Engineer: A binder at this site has to cover exposed nonpolar side chains while accommodating the charged ones around them. The target is a DUF7344 domain-containing protein from Halalkalicoccus paucihalophilus, and the starting design is a 94-residue minibinder.

Target: MTERNPVSPITLSLETIFELLSERRRRYTLYALYETENDGIYLDEPASHVAQLEAPDDQSSTEPVEPYLQEQCLPTLADANVINYDPRTNAVHYWQNPSLEEWVEHAAFKENKLDW

Starting design: SSEDVVELYNLLDYSAEEVREIVSEAIDSNDKEVLEELLEELEEIFYEMRYKYEEVIEKNDDDEEKEEVRVKYPNVKDQIYIAERMIETLIRQQ

Computed backbone of the complex, before any changes:
């Protein structure tokens, strides 16, 4: 009975896709959102997943993951219409975007970050 | 030395800017030969920044000083990878 996230009616330009993938933590956040099966989640779920993705790299930032997502990453993704984000509740709703997901899959494969 | 780390940081910033400019040019191009030249430019950027990165990391003993470039280098390297995959797709569409 798994429900898929809704598909976005917005077509993203290649320039926008490139910019979204250009920052490592934002890329990891996209990997976490890509793998979610639920239509609505809270910030702590992608934040936990990002922390897990960072742990083996020995390049983890000293900056906490949750503030980064709240202040920079989720607003950026919302502005690009990849998610709806409510900063009052930290609710996150991911919109499937097939063109973005193609590139997310390419990046995740290169970095060995997809469970495949 | 700290001067070498600063130089590398600036090279990485400049490289990221060049990659963005190359992607913008590639998106606007309808010419396969131009797209192929842009791929070559990306490879040149990568090799220059990798060479400098490896030189600085090998010679600098201060782990705290090097931390920002250790985070930044993989991000720029991955930007180049993404840019190359995009340009290859654009070439196939010609």
């Amino acid at each position: 009975m798994t429900e898929r996230n809704p598909v976005s009616p917005i077509t993203l330009s290649l320039e926008t896709i490139f910019e979204l993938l250009s920052e490592r933590r934002r890329r990891y956040t996209l990997y976490a959102l890509y793998e979610t099966e639920n239509d609505g989640i809270y910030l702590d779920e992608p934040a936990s997943h990002v922390a897990q993705l960072e742990a083996p790299d020995d390049q983890s930032s000293t900056e906490p993951v949750e503030p980064y997502l709240q202040e920079q990453c989720l607003p950026t993704l919302a502005d690009a219409n990849v998610i709806n984000y409510d900063p009052r509740t930290n609710a996150v709703h991911y919109w499937q975007n097939p063109s973005l997901e193609e590139w997310v899959e390419h990046a995740a494969f290169k970095e060995n970050k997809l469970d495949w | 030395s700290s001067e070498d780390v600063v130089e590398l940081y600036n090279l990485l910033d400049y490289s990221a800017e060049e990659v963005r400019e190359i992607v913008s040019e590639a998106i606007d191009s309808n010419d396969k030969e131009v797209l192929e030249e842009l791929l070559e430019e990306l490879e040149e950027i990568f090799y220059e920044m990798r060479y400098k990165y490896e030189e600085v990391i090998e010679k600098n003993d201060d782990d705290e000083e090097k931390e920002e470039v250790r985070v930044k280098y993989p991000n720029v390297k991955d930007q180049i990878y993404i840019a190359e995959r995009m340009i290859e797709t654009l070439i196939r569409q010609q």

How do they meet?

Analyst: Every structure here, and every gain, loss or neutral effect, is a computed estimate, not a measurement. The binder's first and third helices lie against target L14, F18, L21 and W103, while binder D78 forms salt bridges with target R27 and K110. Each trial modifies the incumbent, the best design so far.

Engineer: The first trial changes the binder's V to I at position 23, I to M at position 82 and A to R at position 83. V23 and I82 rest on target F18, I82 also meets L21, and A83 grazes F18. What happens?

Analyst: It ranks far lower, with no reliable binding pose, so the starting design stays. Crowding around F18 is plausible, though the three effects cannot be separated.

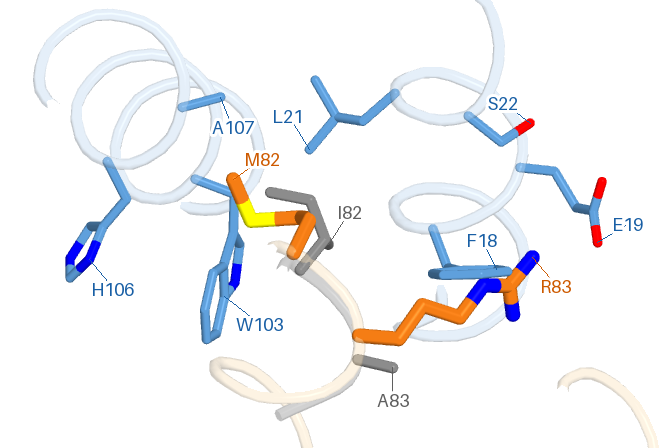
I to M at position 82 and A to R at position 83 near target F18 and L21, with old side chains gray, new ones orange and target residues blue. These views use one predicted model apiece and draw its polar contacts as dashes; some don't hold up in repeat predictions, and the text doesn't count them.

Engineer: What about E to G at position 3, a first-helix residue with no consistent target contact?

Analyst: That ranks higher and becomes the incumbent. G3 makes no consistent contact either, and binder M86 loses its contact with target I17. The contacts do not explain the gain.

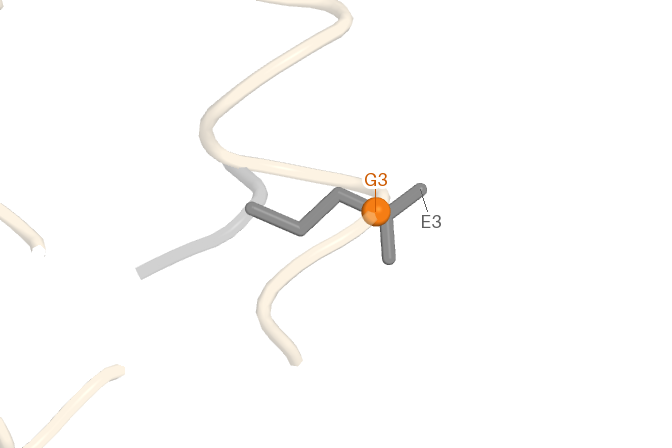
E to G at position 3, with no target residue close enough to show.

Engineer: Next come Q to N at position 79, A to F at position 83 and M to V at position 86. Q79 touches target S22, A83 skims F18, and M86 spans L14, F18 and W103.

Analyst: By the model, this is far less likely to bind, and it is dropped. No clear pose emerges. Valine may lack methionine's reach, or phenylalanine may not fit where alanine does.

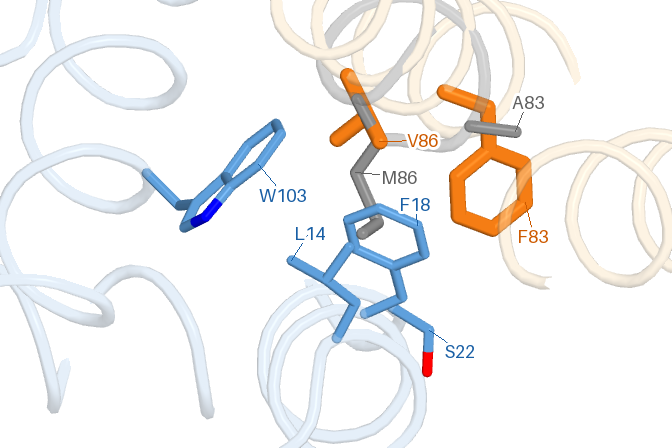
M to V at position 86 and A to F at position 83, with target L14, F18 and W103.

Engineer: And E to L at position 67, in the third helix, where the glutamate has no lasting target contact?

Analyst: It ranks lower, so E67 stays. Leucine finds no target partner either, leaving the loss unexplained by contacts.

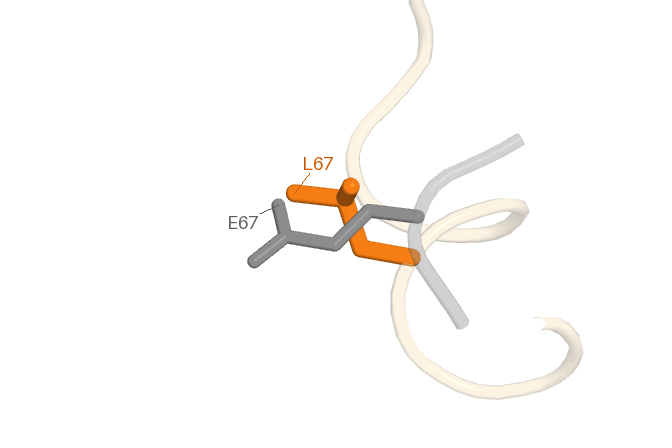
E to L at position 67, with no target residue near enough to draw.

Engineer: Take P to S at position 74, Q to N at position 79 and Y to L at position 81. P74 brushes target Q59 and Q79 meets S22. Y81 lies against target A107, K110 and E111, hydrogen bonding to the backbones of A107 and E111.

Analyst: The variant ranks lower and is set aside. In a shifted pose, S74 grazes target R24, N79 touches F18 and S22, and binder M86 leaves L14. L81 has no consistent contact, so losing tyrosine's ring and hydroxyl may contribute.

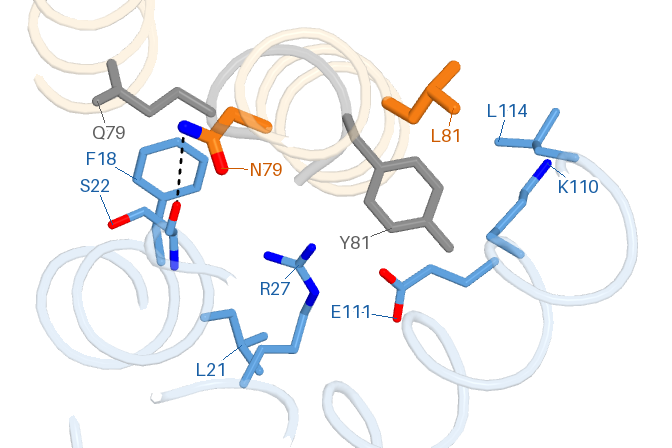
Y to L at position 81 and Q to N at position 79, with target F18, S22, K110 and E111.

Engineer: How about D to N at position 78, I to V at position 82 and A to D at position 83? In the incumbent, D78 forms salt bridges with target R24 and R27, I82 contacts F18, L21, S22 and R27, and A83 just reaches F18.

Analyst: That ranks far lower, without a dependable pose, and the incumbent holds. Valine may leave a gap, and aspartate may be costly to bury beside an aromatic ring.

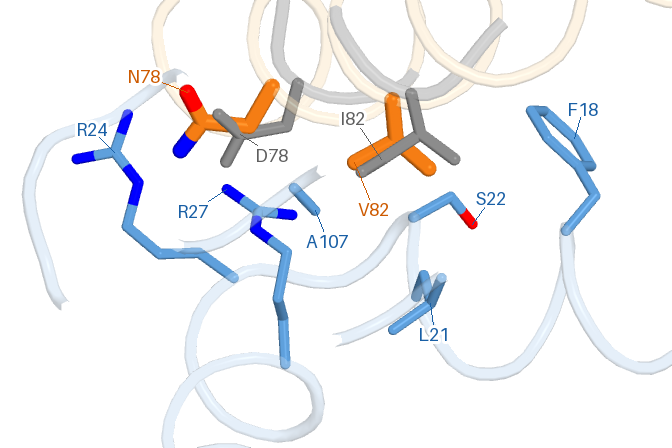
I to V at position 82 and D to N at position 78, with target F18, L21, R24 and R27.

Engineer: Another trial combines Y to H at position 81, I to V at position 82 and A to M at position 83. Y81 faces target A107, K110 and E111, while the other two border F18.

Analyst: The model finds binding far less likely and cannot place the binder with confidence. Nothing carries forward. Shrinking two contact residues while enlarging their neighbor probably spoils the fit.

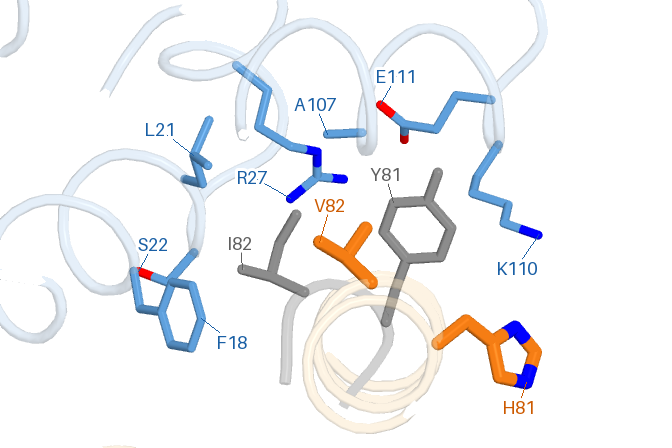
I to V at position 82 and Y to H at position 81, with target F18, L21, K110 and E111.

Engineer: What of I to L at position 27, I to K at position 82 and A to L at position 83? I27 sits against target L14 and E15, and I82 and A83 adjoin F18.

Analyst: It ranks far lower and is discarded, its pose unresolved. Lysine would put a positive charge between nonpolar side chains and target R27, which is one possible cause.

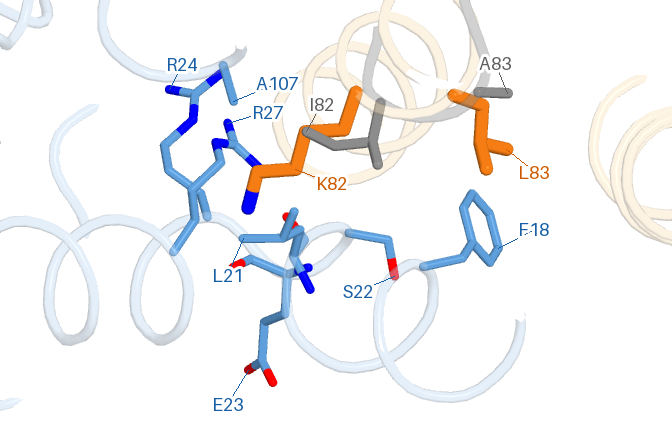
I to K at position 82 and A to L at position 83, with target F18, L21 and R27.

Engineer: Now Y to F at position 81, A to R at position 83 and E to I at position 88. Y81 hydrogen bonds to the target backbone and E88 to target H106, while A83 brushes F18.

Analyst: The incumbent stays, as this ranks far lower and lacks a convincing pose. Two hydrogen-bonding groups disappear, and arginine may crowd F18. Either could matter.

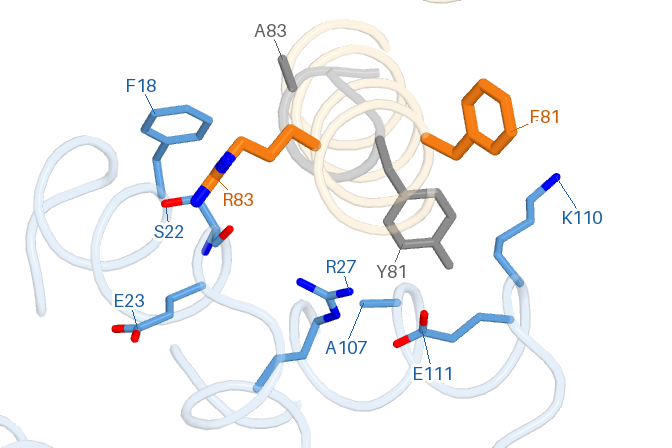
Y to F at position 81 and A to R at position 83, with target F18, A107 and E111.

Engineer: Consider Y to R at position 53, D to G at position 78 and Y to F at position 81. Y53, in the second helix, has no regular target partner. D78 pairs with target R24 and R27, and Y81 meets A107, K110 and E111.

Analyst: Binding is far less likely by the model, so these are not kept. The pose is uncertain. Glycine cannot form the salt bridges and may loosen the helix, while phenylalanine lacks tyrosine's hydroxyl.

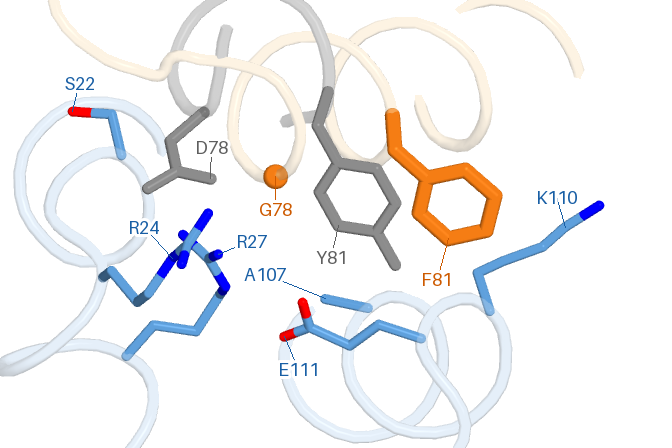
Y to F at position 81 and D to G at position 78, with target R24, R27 and E111.

Engineer: What follows from Y to L at position 81, I to H at position 82 and R to T at position 92? Y81 lies by target K110, I82 covers F18 and L21, and R92 lightly touches H106.

Analyst: The design ranks far lower, with no trustworthy pose, and is dropped. Histidine's polar ring may be a poor substitute for isoleucine, compounding the loss of tyrosine.

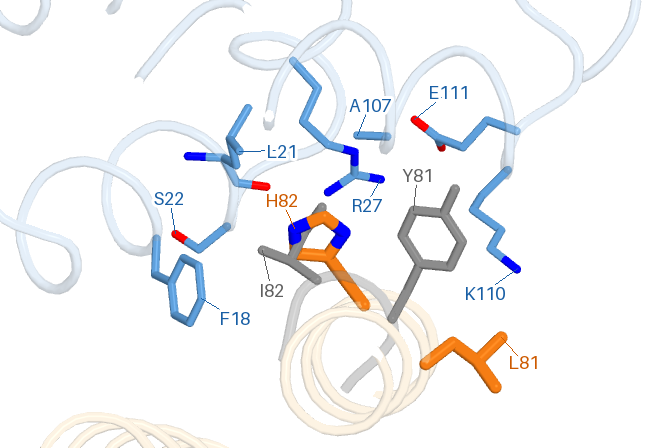
I to H at position 82 and Y to L at position 81, with target F18, L21 and K110.

Engineer: Then V to L at position 19, I to F at position 82 and A to M at position 83. All three old residues touch target F18, though V19 and A83 do so only faintly.

Analyst: This ranks far lower, leaving the incumbent in place. No pose is reliable. All three replacements are nonpolar but larger, which suggests limited room around F18.

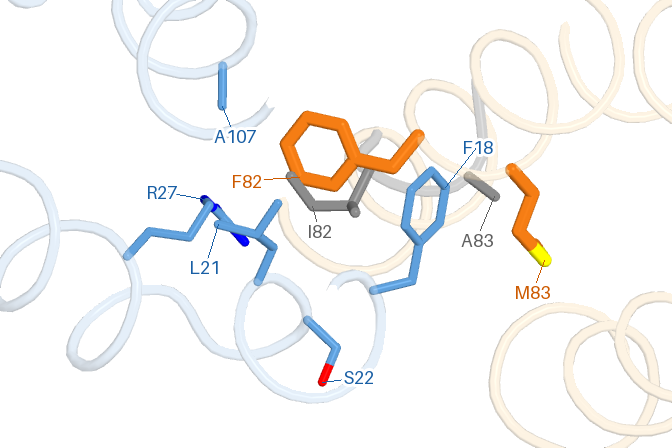
I to F at position 82 and A to M at position 83, with target F18, L21 and S22.

Engineer: Next are E to Q at position 54, D to N at position 78 and T to Q at position 89. E54, in the second helix, has no persistent target contact, D78 pairs with target R24 and R27, and T89 rests on W103.

Analyst: It ranks higher, and all three changes carry forward. The pose shifts, with N78 against target R27 and E111, Q89 grazing L14, E102 and W103, and Q54 still unengaged. Binder N75 gains hydrogen bonds to target R27 and the S22 backbone, Q79 gains contact with F18, and I82 loses L21. A neutral amide may suit a spot between opposite charges, but its effect is not isolated, and the same change appears in an earlier losing combination.

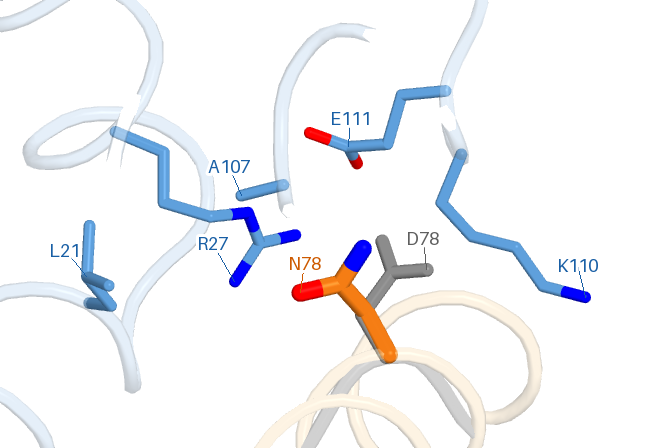
D to N at position 78, with target R27, K110 and E111.

Engineer: What about R to M at position 20, I to F at position 27 and N to D at position 78? R20 skims target F18 and E19, I27 meets L14 and E15, and N78 touches R27 and E111.

Analyst: By the model it is far less likely to bind, and the incumbent stands. There is no clear pose. Earlier designs accommodate aspartate at 78, so the bulky F27 or the loss of R20 may matter, though the shifted pose could also favor asparagine.

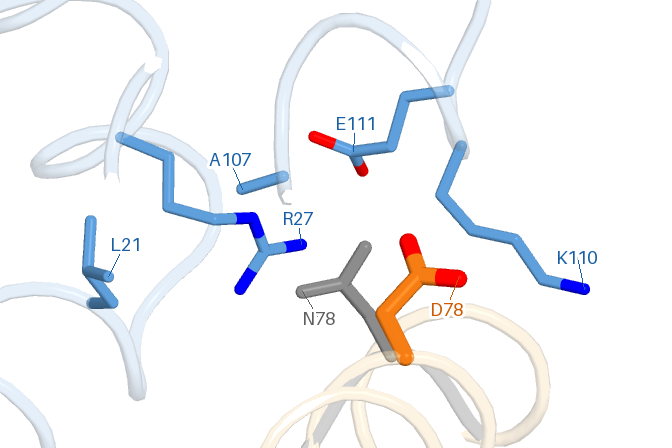
N to D at position 78, with target R27, K110 and E111.

Engineer: Take V to M at position 6, V to M at position 23 and R to L at position 85. V6 has no consistent target contact, V23 touches target F18, and R85 lies on W103.

Analyst: This ranks higher and becomes the incumbent. The pose moves again: M23 stays on F18, L85 meets target H106, A107 and K110, and M6 finds no partner. Binder I82 gains contacts with L21, S22 and R27, while V19 leaves F18 and N75 loses its hydrogen bonds to S22 and R27. Removing a positive charge near K110 may help the helix settle, although no single change can be credited.

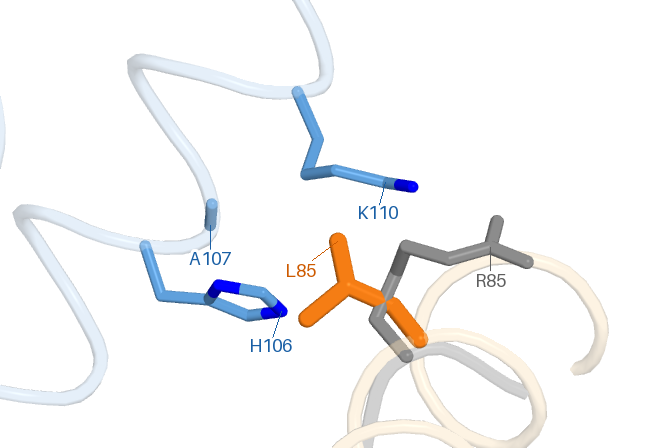
R to L at position 85, with target H106, A107 and K110.

Engineer: How about N to R at position 78, L to S at position 85 and M to T at position 86? N78 now hydrogen bonds to target R27, L85 contacts H106, A107 and K110, and M86 bridges F18 and W103.

Analyst: It ranks far lower, has no dependable pose and is not kept. Arginine may repel R27, and the smaller polar residues probably cover less nonpolar surface.

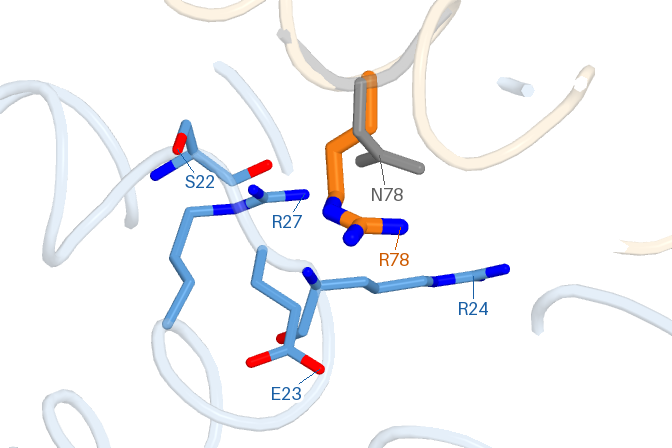
N to R at position 78, with target S22, E23, R24 and R27.

Engineer: Which design is best overall?

Analyst: The incumbent, carrying G3, M6, M23, Q54, N78, L85 and Q89. It ranks far higher than the start, and its interface is predicted with confidence.

Final design: SSGDVMELYNLLDYSAEEVREIMSEAIDSNDKEVLEELLEELEEIFYEMRYKYQEVIEKNDDDEEKEEVRVKYPNVKNQIYIAELMIEQLIRQQ

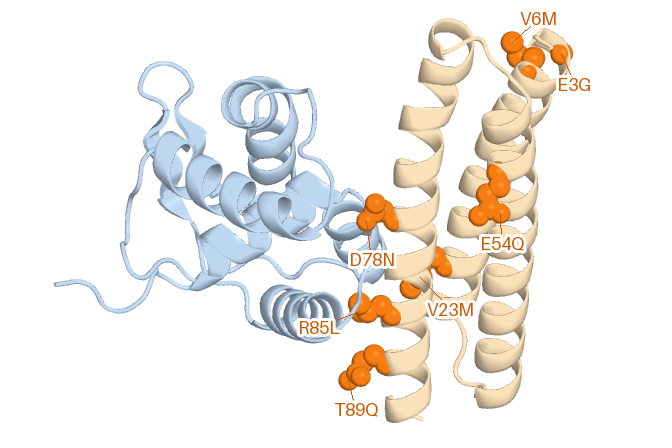
The final complex, with the target pale blue, the binder pale orange and side chains that differ from the start as orange spheres.

Engineer: What does this target want from a binder?

Analyst: The predictions favor closely fitted nonpolar side chains around target F18, supplied by binder M23, I82, A83 and M86. Binder I27 covers target L14 and E15, while M86, Q89 and L90 meet W103, and L85 lies against H106, A107 and K110. At the polar edge, they favor a neutral hydrogen-bonding residue at 78 facing target R27, and a positive one at 20 forming a salt bridge with E19.

They disfavor every tested combination that replaces I82, enlarges A83 or shortens M86, and those with glycine or arginine at 78. Variants replacing Y81 also rank lower, although it is not among the final design's main contacts. These changes all come in groups, so the lessons for individual positions remain inferences. The pattern favors keeping isoleucine at 82, alanine at 83 and a long, flexible nonpolar side chain at 86, and avoiding added bulk or charge where the third helix meets F18.